# Interface mutations in a minibinder against an acetyltransferase

The target was an acetyltransferase from Alphaproteobacteria.

Target sequence: MQDCFRRAGRQSHIADLVISVHDDFAGRGVGTYILAALIDTADNWHDIRRIELNVFTDNLPAIRLYEKFGFELEGTLRNDAYRDGKYVDAHVMARLR

Starting binder sequence: HSSPSLEALAEALAAAWLALEREGFSEEEIRRAFEPFVPSFIRGEEEAIEVADSEEERRGIRRVASRGPFEVMRSLARAYARSQAQ

Computed backbone of the complex, before any changes:
Amino acid sequence: MQDCFRRAGRQSHIADLVISVHDDFAGRGVGTYILAALIDTADNWHDIRRIELNVFTDNLPAIRLYEKFGFELEGTLRNDAYRDGKYVDAHVMARLR
Amino acid sequence: HSSPSLEALAEALAAAWLALEREGFSEEEIRRAFEPFVPSFIRGEEEAIEVADSEEERRGIRRVASRGPFEVMRSLARAYARSQAQ
Repeated sequence: MQDCFRRAGRQSHIADLVISVHDDFAGRGVGTYILAALIDTADNWHDIRRIELNVFTDNLPAIRLYEKFGFELEGTLRNDAYRDGKYVDAHVMARLR
Repeated sequence: HSSPSLEALAEALAAAWLALEREGFSEEEIRRAFEPFVPSFIRGEEEAIEVADSEEERRGIRRVASRGPFEVMRSLARAYARSQAQ
């Protein structure tokens, strides 16, 4: 039932923010830097031992980057969003310290 | 039992920066409030270099990091603001 519709409110994945930051900084490595800084912030904030993220299953470059930071797949949400006339799936990935 | 997400952390930092701008705080006042996060943005450069897999990527990491932690945090806040607008 339900979730034939797109996510209301356009829930942001971390990749959406990284893409928008690229508008302010040119060149390769912006996403790698932003992720490193945010992950370090999480590691030092309230002793967080687990941090997670979402990523569309077709965003292979982002998935590979997250794997380099130690994120691992934990589940896949089917029809998580509607995009370019089709529903797309999203992975939930997590990193433990 | 929900786990914190990297999206939620990024959004919280960005929203806090924007809230201070909206309340009329000066850039200097905002920077002072965000000083506790600076070490992570400095350490983030080294950590990013470690996972980079090309010299072009490493150069890009150094370039963005050289703009300074506050410029990057402001850019994150402005990116978040754009995502909230339709």

All structures and effects described here were computationally predicted, and none was measured.

## Step 1. S3F, P4V, G44A, R67H

In the binder's N-terminal loop, S3 hydrogen-bonded to target R50, and P4 touched target I48 and paired with the E52 backbone. Binder G44 grazed target Y33, A36 and A37, while binder R67 lay against target F25.

Together, the mutations were predicted to boost binding, and this design became the parent. F3 rested on target R50 and E52, V4 added target I51 and a backbone bond to R50, A44 fitted against the helix that glycine had grazed, and H67 stayed on target F25. Better pairing with the target strand may have helped, although no mutation was isolated.

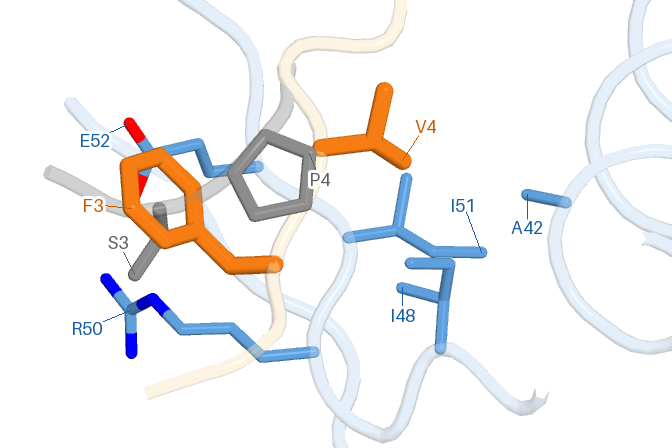
P4V and S3F near target I48, R50, I51 and E52, with old side chains gray, new ones orange and target residues blue. In every panel, a dashed line is a polar contact in that particular model; the text follows the consensus of the predictions, so the two can differ.

## Step 2. E45K, A48R, D53I, S75M

Binder E45 brushed target Y33, A48 sat on target T32, D53 formed salt bridges with target R64 and K68, and S75 hydrogen-bonded to target D24.

Predicted binding was sharply reduced, and no reliable complex emerged. Lost polar interactions or crowding by arginine could have been responsible.

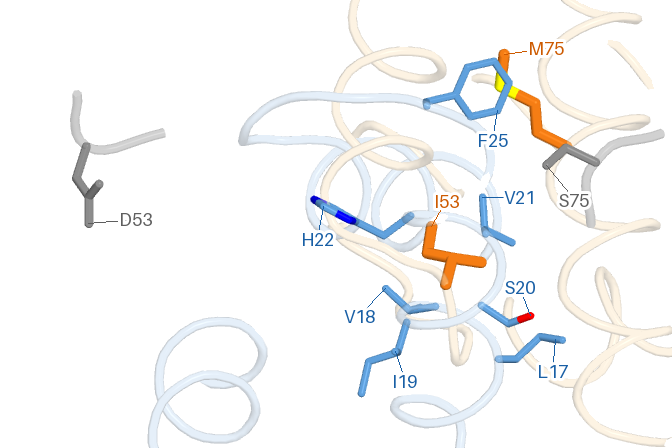
S75M and D53I on the parent's pose, with target S20, V21 and F25.

## Step 3. A48K, E57Y

Binder A48 and E57 both contacted target T32, and E57 also paired with target K68.

The combination was computed to be highly unfavorable, leaving the binder's placement uncertain. Tyrosine could not retain the salt bridge, and lysine may have been too long for the alanine site.

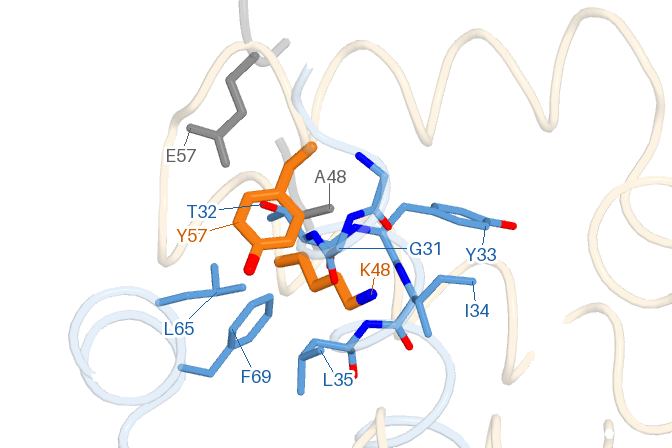
E57Y and A48K on the parent's pose, with target T32, Y33 and F69.

## Step 4. F3Y, V51I

Binder F3 lay on target R50 and E52, while V51, in helix 2, met target K68 and F69.

Predicted binding was essentially unchanged, and the parent was kept. Both new residues preserved these contacts and binder I51 also reached target T32, but binder E57 lost its bridge to target K68. Both sites apparently tolerated slightly larger, similar side chains.

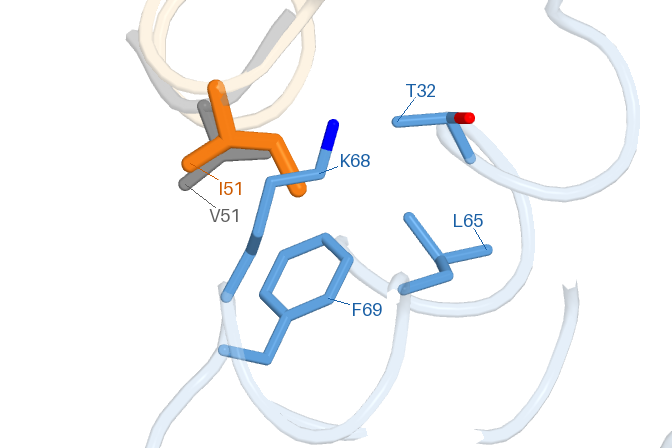
V51I beside target T32, L65, K68 and F69.

## Step 5. V4D, A44F, V64F, A79H

All four binder residues made nonpolar contacts: V4 with target I48 and I51, A44 with target Y33, A36 and A37, V64 with target F25, V30 and Y33, and A79 with target S20 and V21.

Predicted affinity was far lower, with no dependable binding mode. A charge beside isoleucines, or rings in closely fitted sites, might explain this.

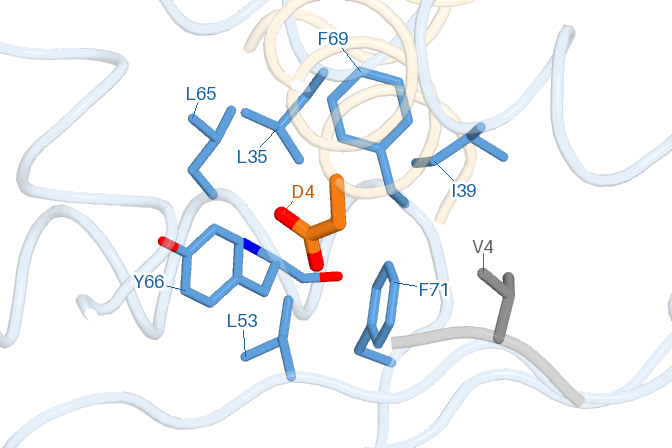
V4D on the parent's pose, with target L35, I39 and L53.

## Step 6. L6A, A44Y

Binder L6, in helix 1, nestled among target L38, I39, I51 and L53, while A44 faced the target helix around A36.

The modelled interface deteriorated severely, and the binder could not be placed with confidence. Alanine may have underfilled the hydrophobic patch, and tyrosine may have pushed the helices apart.

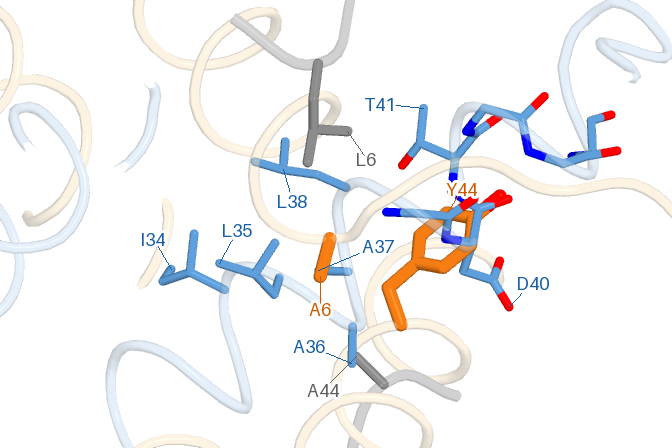
L6A and A44Y on the parent's pose, with target A36, A37, L38 and I39.

## Step 7. A79G, S83L

In binder helix 4, A79 touched target S20 and V21, whereas S83 had no consistent partner.

Predicted binding improved, and both mutations were carried into the new parent. L83 settled against target D16, L17 and S20, the G79 backbone hydrogen-bonded to target S20, and binder L9 regained a contact with target W45. Leucine plausibly extended the interface while glycine allowed a close approach, but their contributions were not separated.

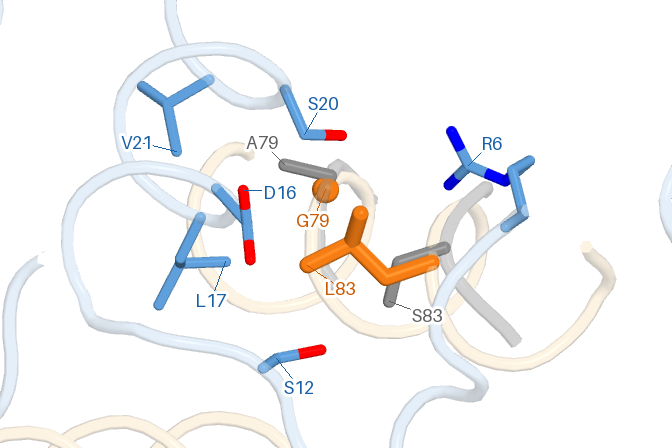
A79G and S83L near target D16, L17, S20 and V21.

## Step 8. E11Q, I61Y

Binder E11 only skimmed target G9, while I61, in helix 3, rested against target G29 and T32.

The pair was predicted to diminish binding greatly and gave no trustworthy complex. Because E11 was peripheral, a poor fit of tyrosine against the target backbone seemed the likelier cause.

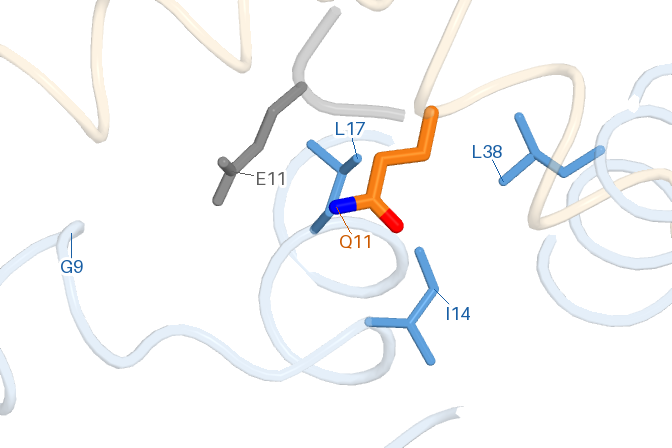
E11Q on the parent's pose, with target G9, I14 and L17.

## Step 9. H1Q, F3M

At the binder's N terminus, H1 scarcely reached target R49, and F3 covered target R50 and E52.

Predicted affinity stayed about level, so neither mutation was adopted. Q1 grazed target I48, and M3 kept both partners of the phenylalanine, suggesting that a ring was unnecessary there.

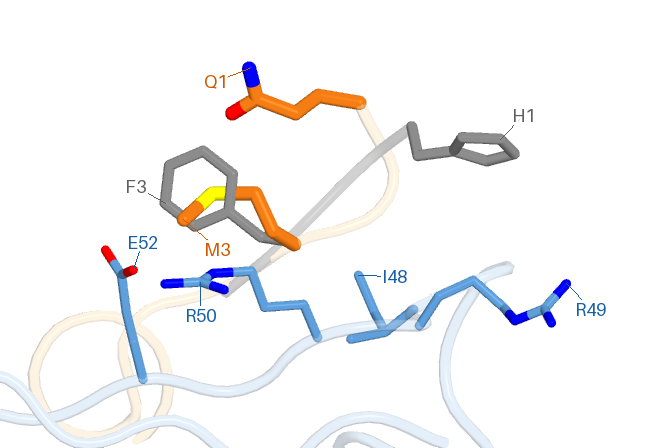
F3M and H1Q beside target I48, R49, R50 and E52.

## Step 10. E11D, R82Q

Binder E11 was marginally in contact with target G9. R82, in binder helix 4, hydrogen-bonded to target S20 and formed a salt bridge with target D24.

The change was computed to be strongly unfavorable. Q82 hardly reached target S20, D11 had no stable contact, and binder S75 no longer pressed against target D24. The shorter, neutral glutamine probably removed a polar anchor, though E11D may have contributed.

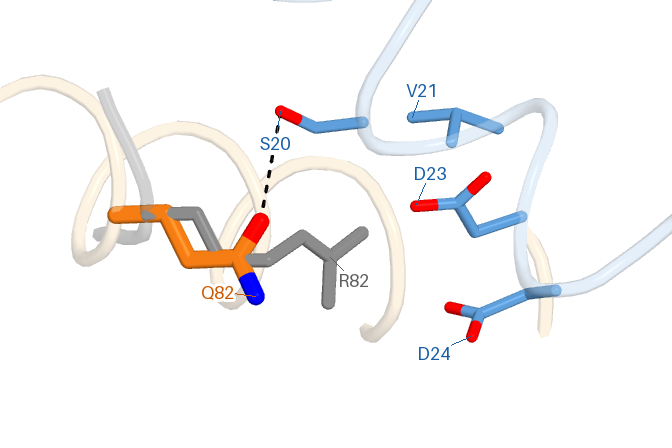
R82Q near target S20, V21, D23 and D24.

## Step 11. V4I, L6Q, S54H, H67Y

Binder V4 paired with the target strand, and L6 lay among target L35, L38, I39, I51 and L53. Binder S54 brushed target R28, and H67 touched target F25.

Predicted binding fell steeply, and the bound arrangement was unresolved. A polar amide in the hydrophobic site of L6 was the most plausible liability among the four.

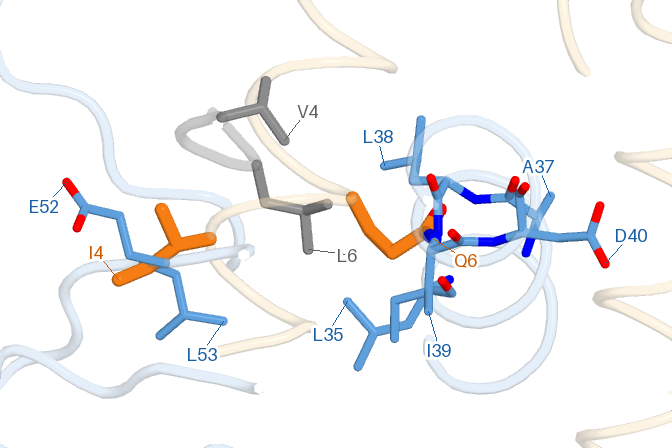
L6Q and V4I on the parent's pose, with target L35, L38, I39 and L53.

## Step 12. E7V, E45N

Binder E7 contacted target H13, I14 and L53 and hydrogen-bonded to the target backbone at I14 and N54. Binder E45 lightly touched target Y33.

The mutations were computed to be roughly neutral and were not retained. V7 lay against target S12, H13 and I14, N45 remained marginal, and binder S2 gained a backbone bond to target D47. These contacts may have offset the lost hydrogen bonds.

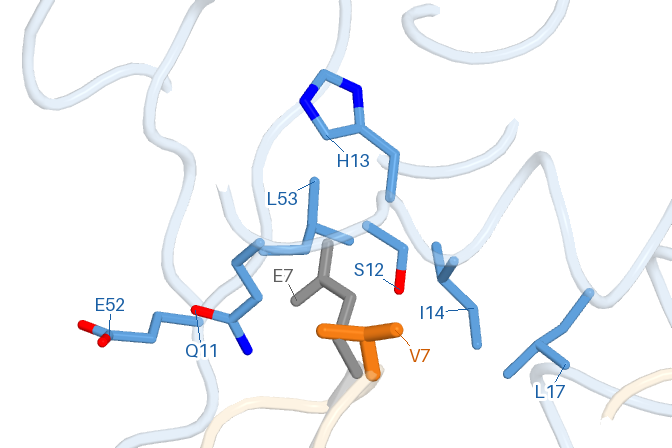
E7V beside target S12, H13, I14 and L53.

## Step 13. V4W, E11L, R43Y, A44W

Binder V4 adjoined target I51, E11 grazed target G9, R43 formed a salt bridge with target D40, and A44 fitted against target Y33, A36 and A37.

Predicted affinity was much lower, without a credible docked structure. The tryptophans may have overfilled their sites, and tyrosine lacked the charge to complement target D40.

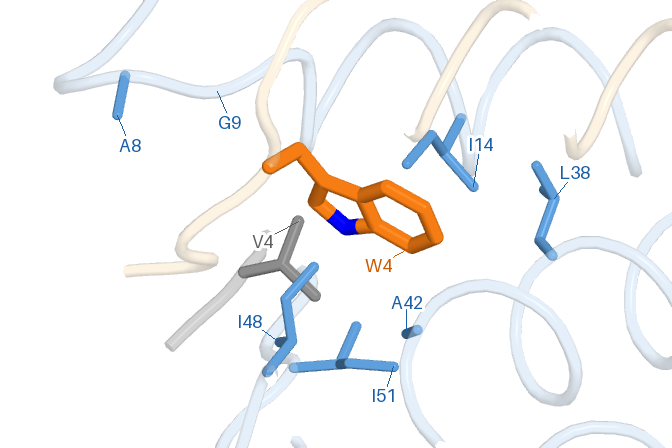
V4W with target A42, I48 and I51.

## Step 14. F3S, A44G

These mutations restored two starting residues. Binder F3 had contacted target R50 and E52, and A44 had met target Y33, A36 and A37.

Predicted binding was little changed, and the parent stood. S3 touched only target R50, G44 made faint contact, and binder E45 settled onto target Y33. This suggested that the gain in step 1 owed more to P4V or R67H.

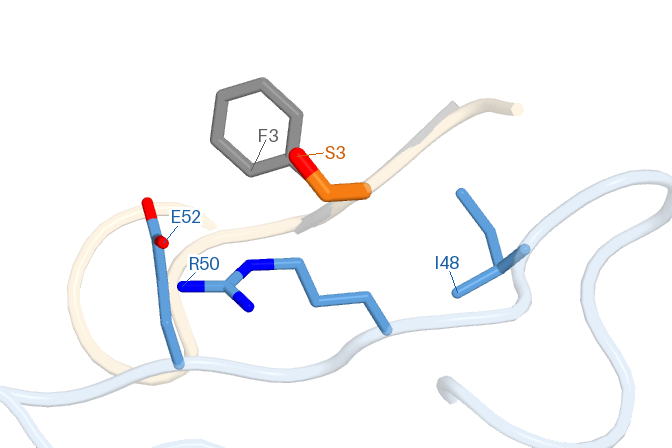
F3S beside target I48, R50 and E52.

## Step 15. E45M, R82A

Binder E45 lay at the fringe of target Y33, while R82 engaged target S20 and D24.

The modelled interface deteriorated drastically, leaving no well-defined complex. As in step 10, losing the arginine's polar interactions was the likely cause, although it was again not the only change.

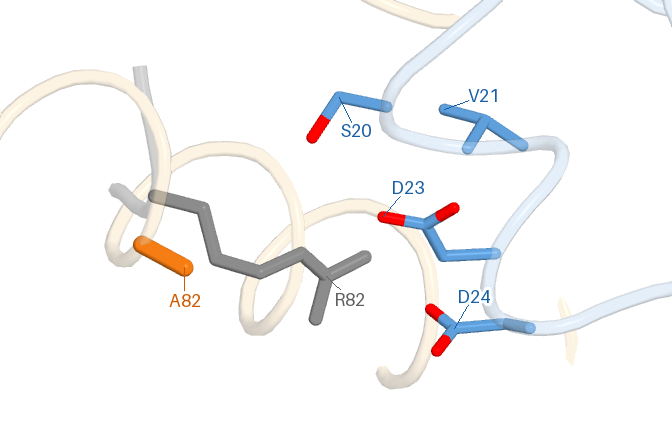
R82A on the parent's pose, with target S20 and D24.

## Step 16. V4P, E7Q, V51I, L83R

Binder V4 made backbone bonds to target R50 and E52, and E7 bonded to target I14 and N54. Binder V51 touched target K68 and F69, and L83 covered target D16, L17 and S20.

The set was predicted to diminish binding substantially. Binder I51 and R83 kept their sites' partners, but Q7 lost target L53 and N54. P4 lost the bond to target R50, and binder S2 its bond to target R49. Proline, which has no backbone NH, probably loosened the strand pairing, though the other mutations may have added to the loss.

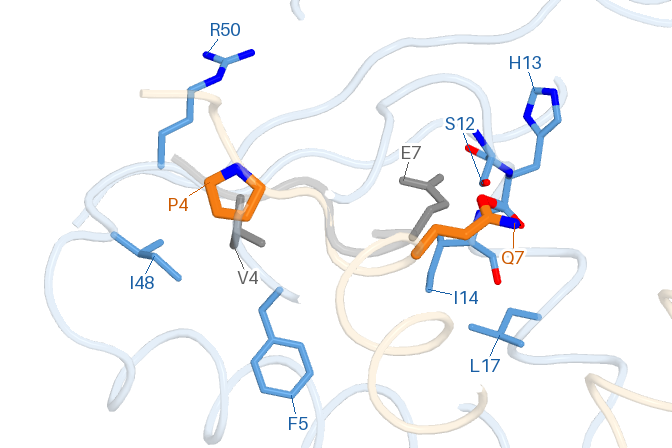
E7Q and V4P near target H13, I14, I48 and R50.

## Step 17. A10S, I61T, L76Q, R82K

Binder A10 touched target L38, I61 met target G29 and T32, L76 lay on target L17 and V21, and R82 bridged target S20 and D24.

Predicted binding was greatly reduced, with no convincing placement. Three nonpolar side chains had become polar, which likely made burial costlier, and lysine may not have reproduced arginine's hydrogen bonds.

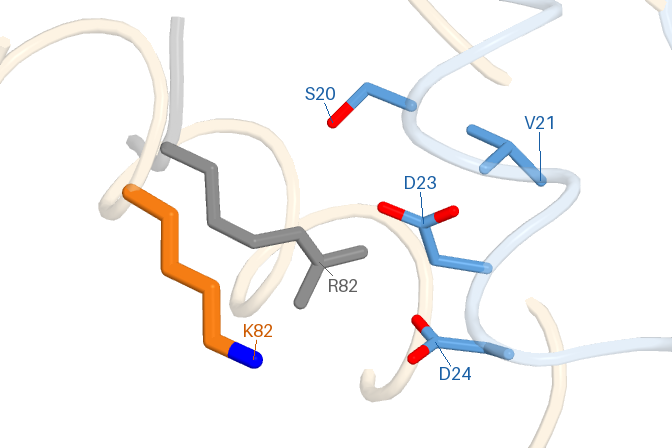
R82K on the parent's pose, with target S20 and D24.

## Step 18. S75Y, G79S

In binder helix 4, S75 hydrogen-bonded to target D24 and touched F25, while the G79 backbone bonded to target S20.

Predicted affinity was lower. Y75 contacted target D24 and F25 without the hydrogen bond, and S79 touched target S20 and V21, bonding instead to the V21 backbone. The added bulk apparently did not compensate for the original hydrogen bonds.

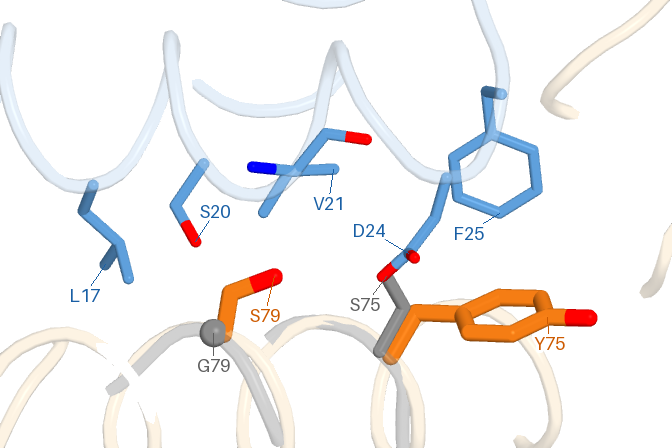
S75Y and G79S near target S20, V21, D24 and F25.

## Step 19. E45M, I61Q

Binder E45 made only glancing contact with target Y33, and I61 sat against target G29 and T32.

The pair was computed to be very unfavorable, and its binding geometry was uncertain. With steps 8 and 17, this suggested that binder position 61 preferred an aliphatic side chain, although E45M had also accompanied the loss in step 15.

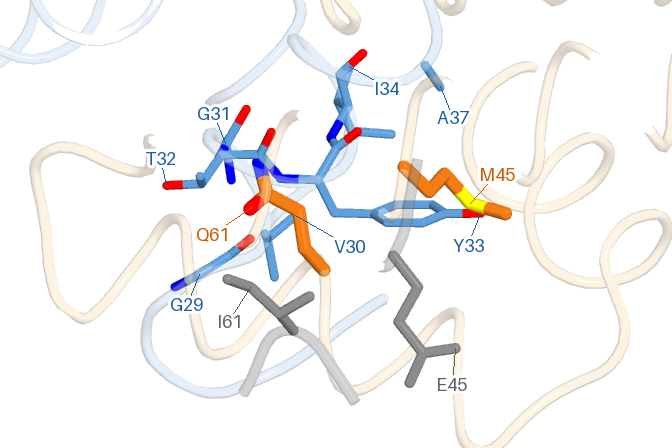
I61Q and E45M on the parent's pose, with target G29, T32 and Y33.

## Final design and target preferences

The best predicted design arose in step 7 and carried S3F, P4V, G44A, R67H, A79G and S83L.

Final binder sequence: HSFVSLEALAEALAAAWLALEREGFSEEEIRRAFEPFVPSFIRAEEEAIEVADSEEERRGIRRVASHGPFEVMRSLARGYARLQAQ

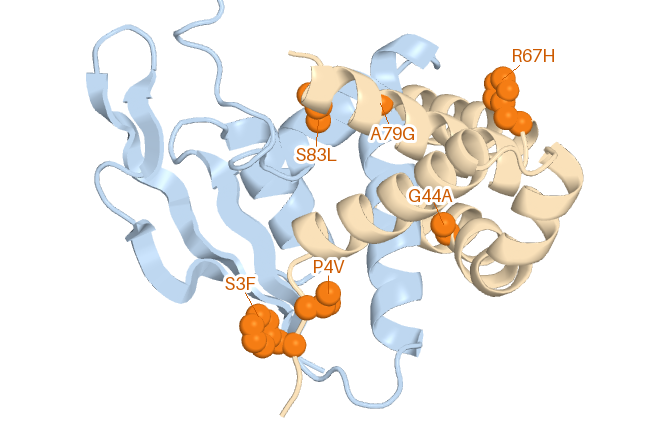
The final complex, with the target pale blue, the binder pale orange and side chains differing from the start shown as orange spheres.

Because mutations were always combined, preferences at single positions remained inferences. The predictions favored a binder that paired with the target's R50–E52 strand through a residue such as V4 and filled the adjacent hydrophobic patch with L6. Along the target helix from T32 to D40, they favored alanine or glycine at binder position 44, a small A48 and an aliphatic I61. The best design also kept salt bridges from binder R43 to target D40, and from binder D53 and E57 to target K68. In binder helix 4, the preferred combination was a small S75 and G79, R82 spanning target S20 and D24, and L83 against target L17.

Binder position 3 was permissive, and Q1, V7, N45 and I51 were tolerated. The predictions argued against proline, aspartate or tryptophan at binder position 4, a small or polar residue at 6, bulk at 44 or 48, polar or aromatic residues at 61, and replacement of R82.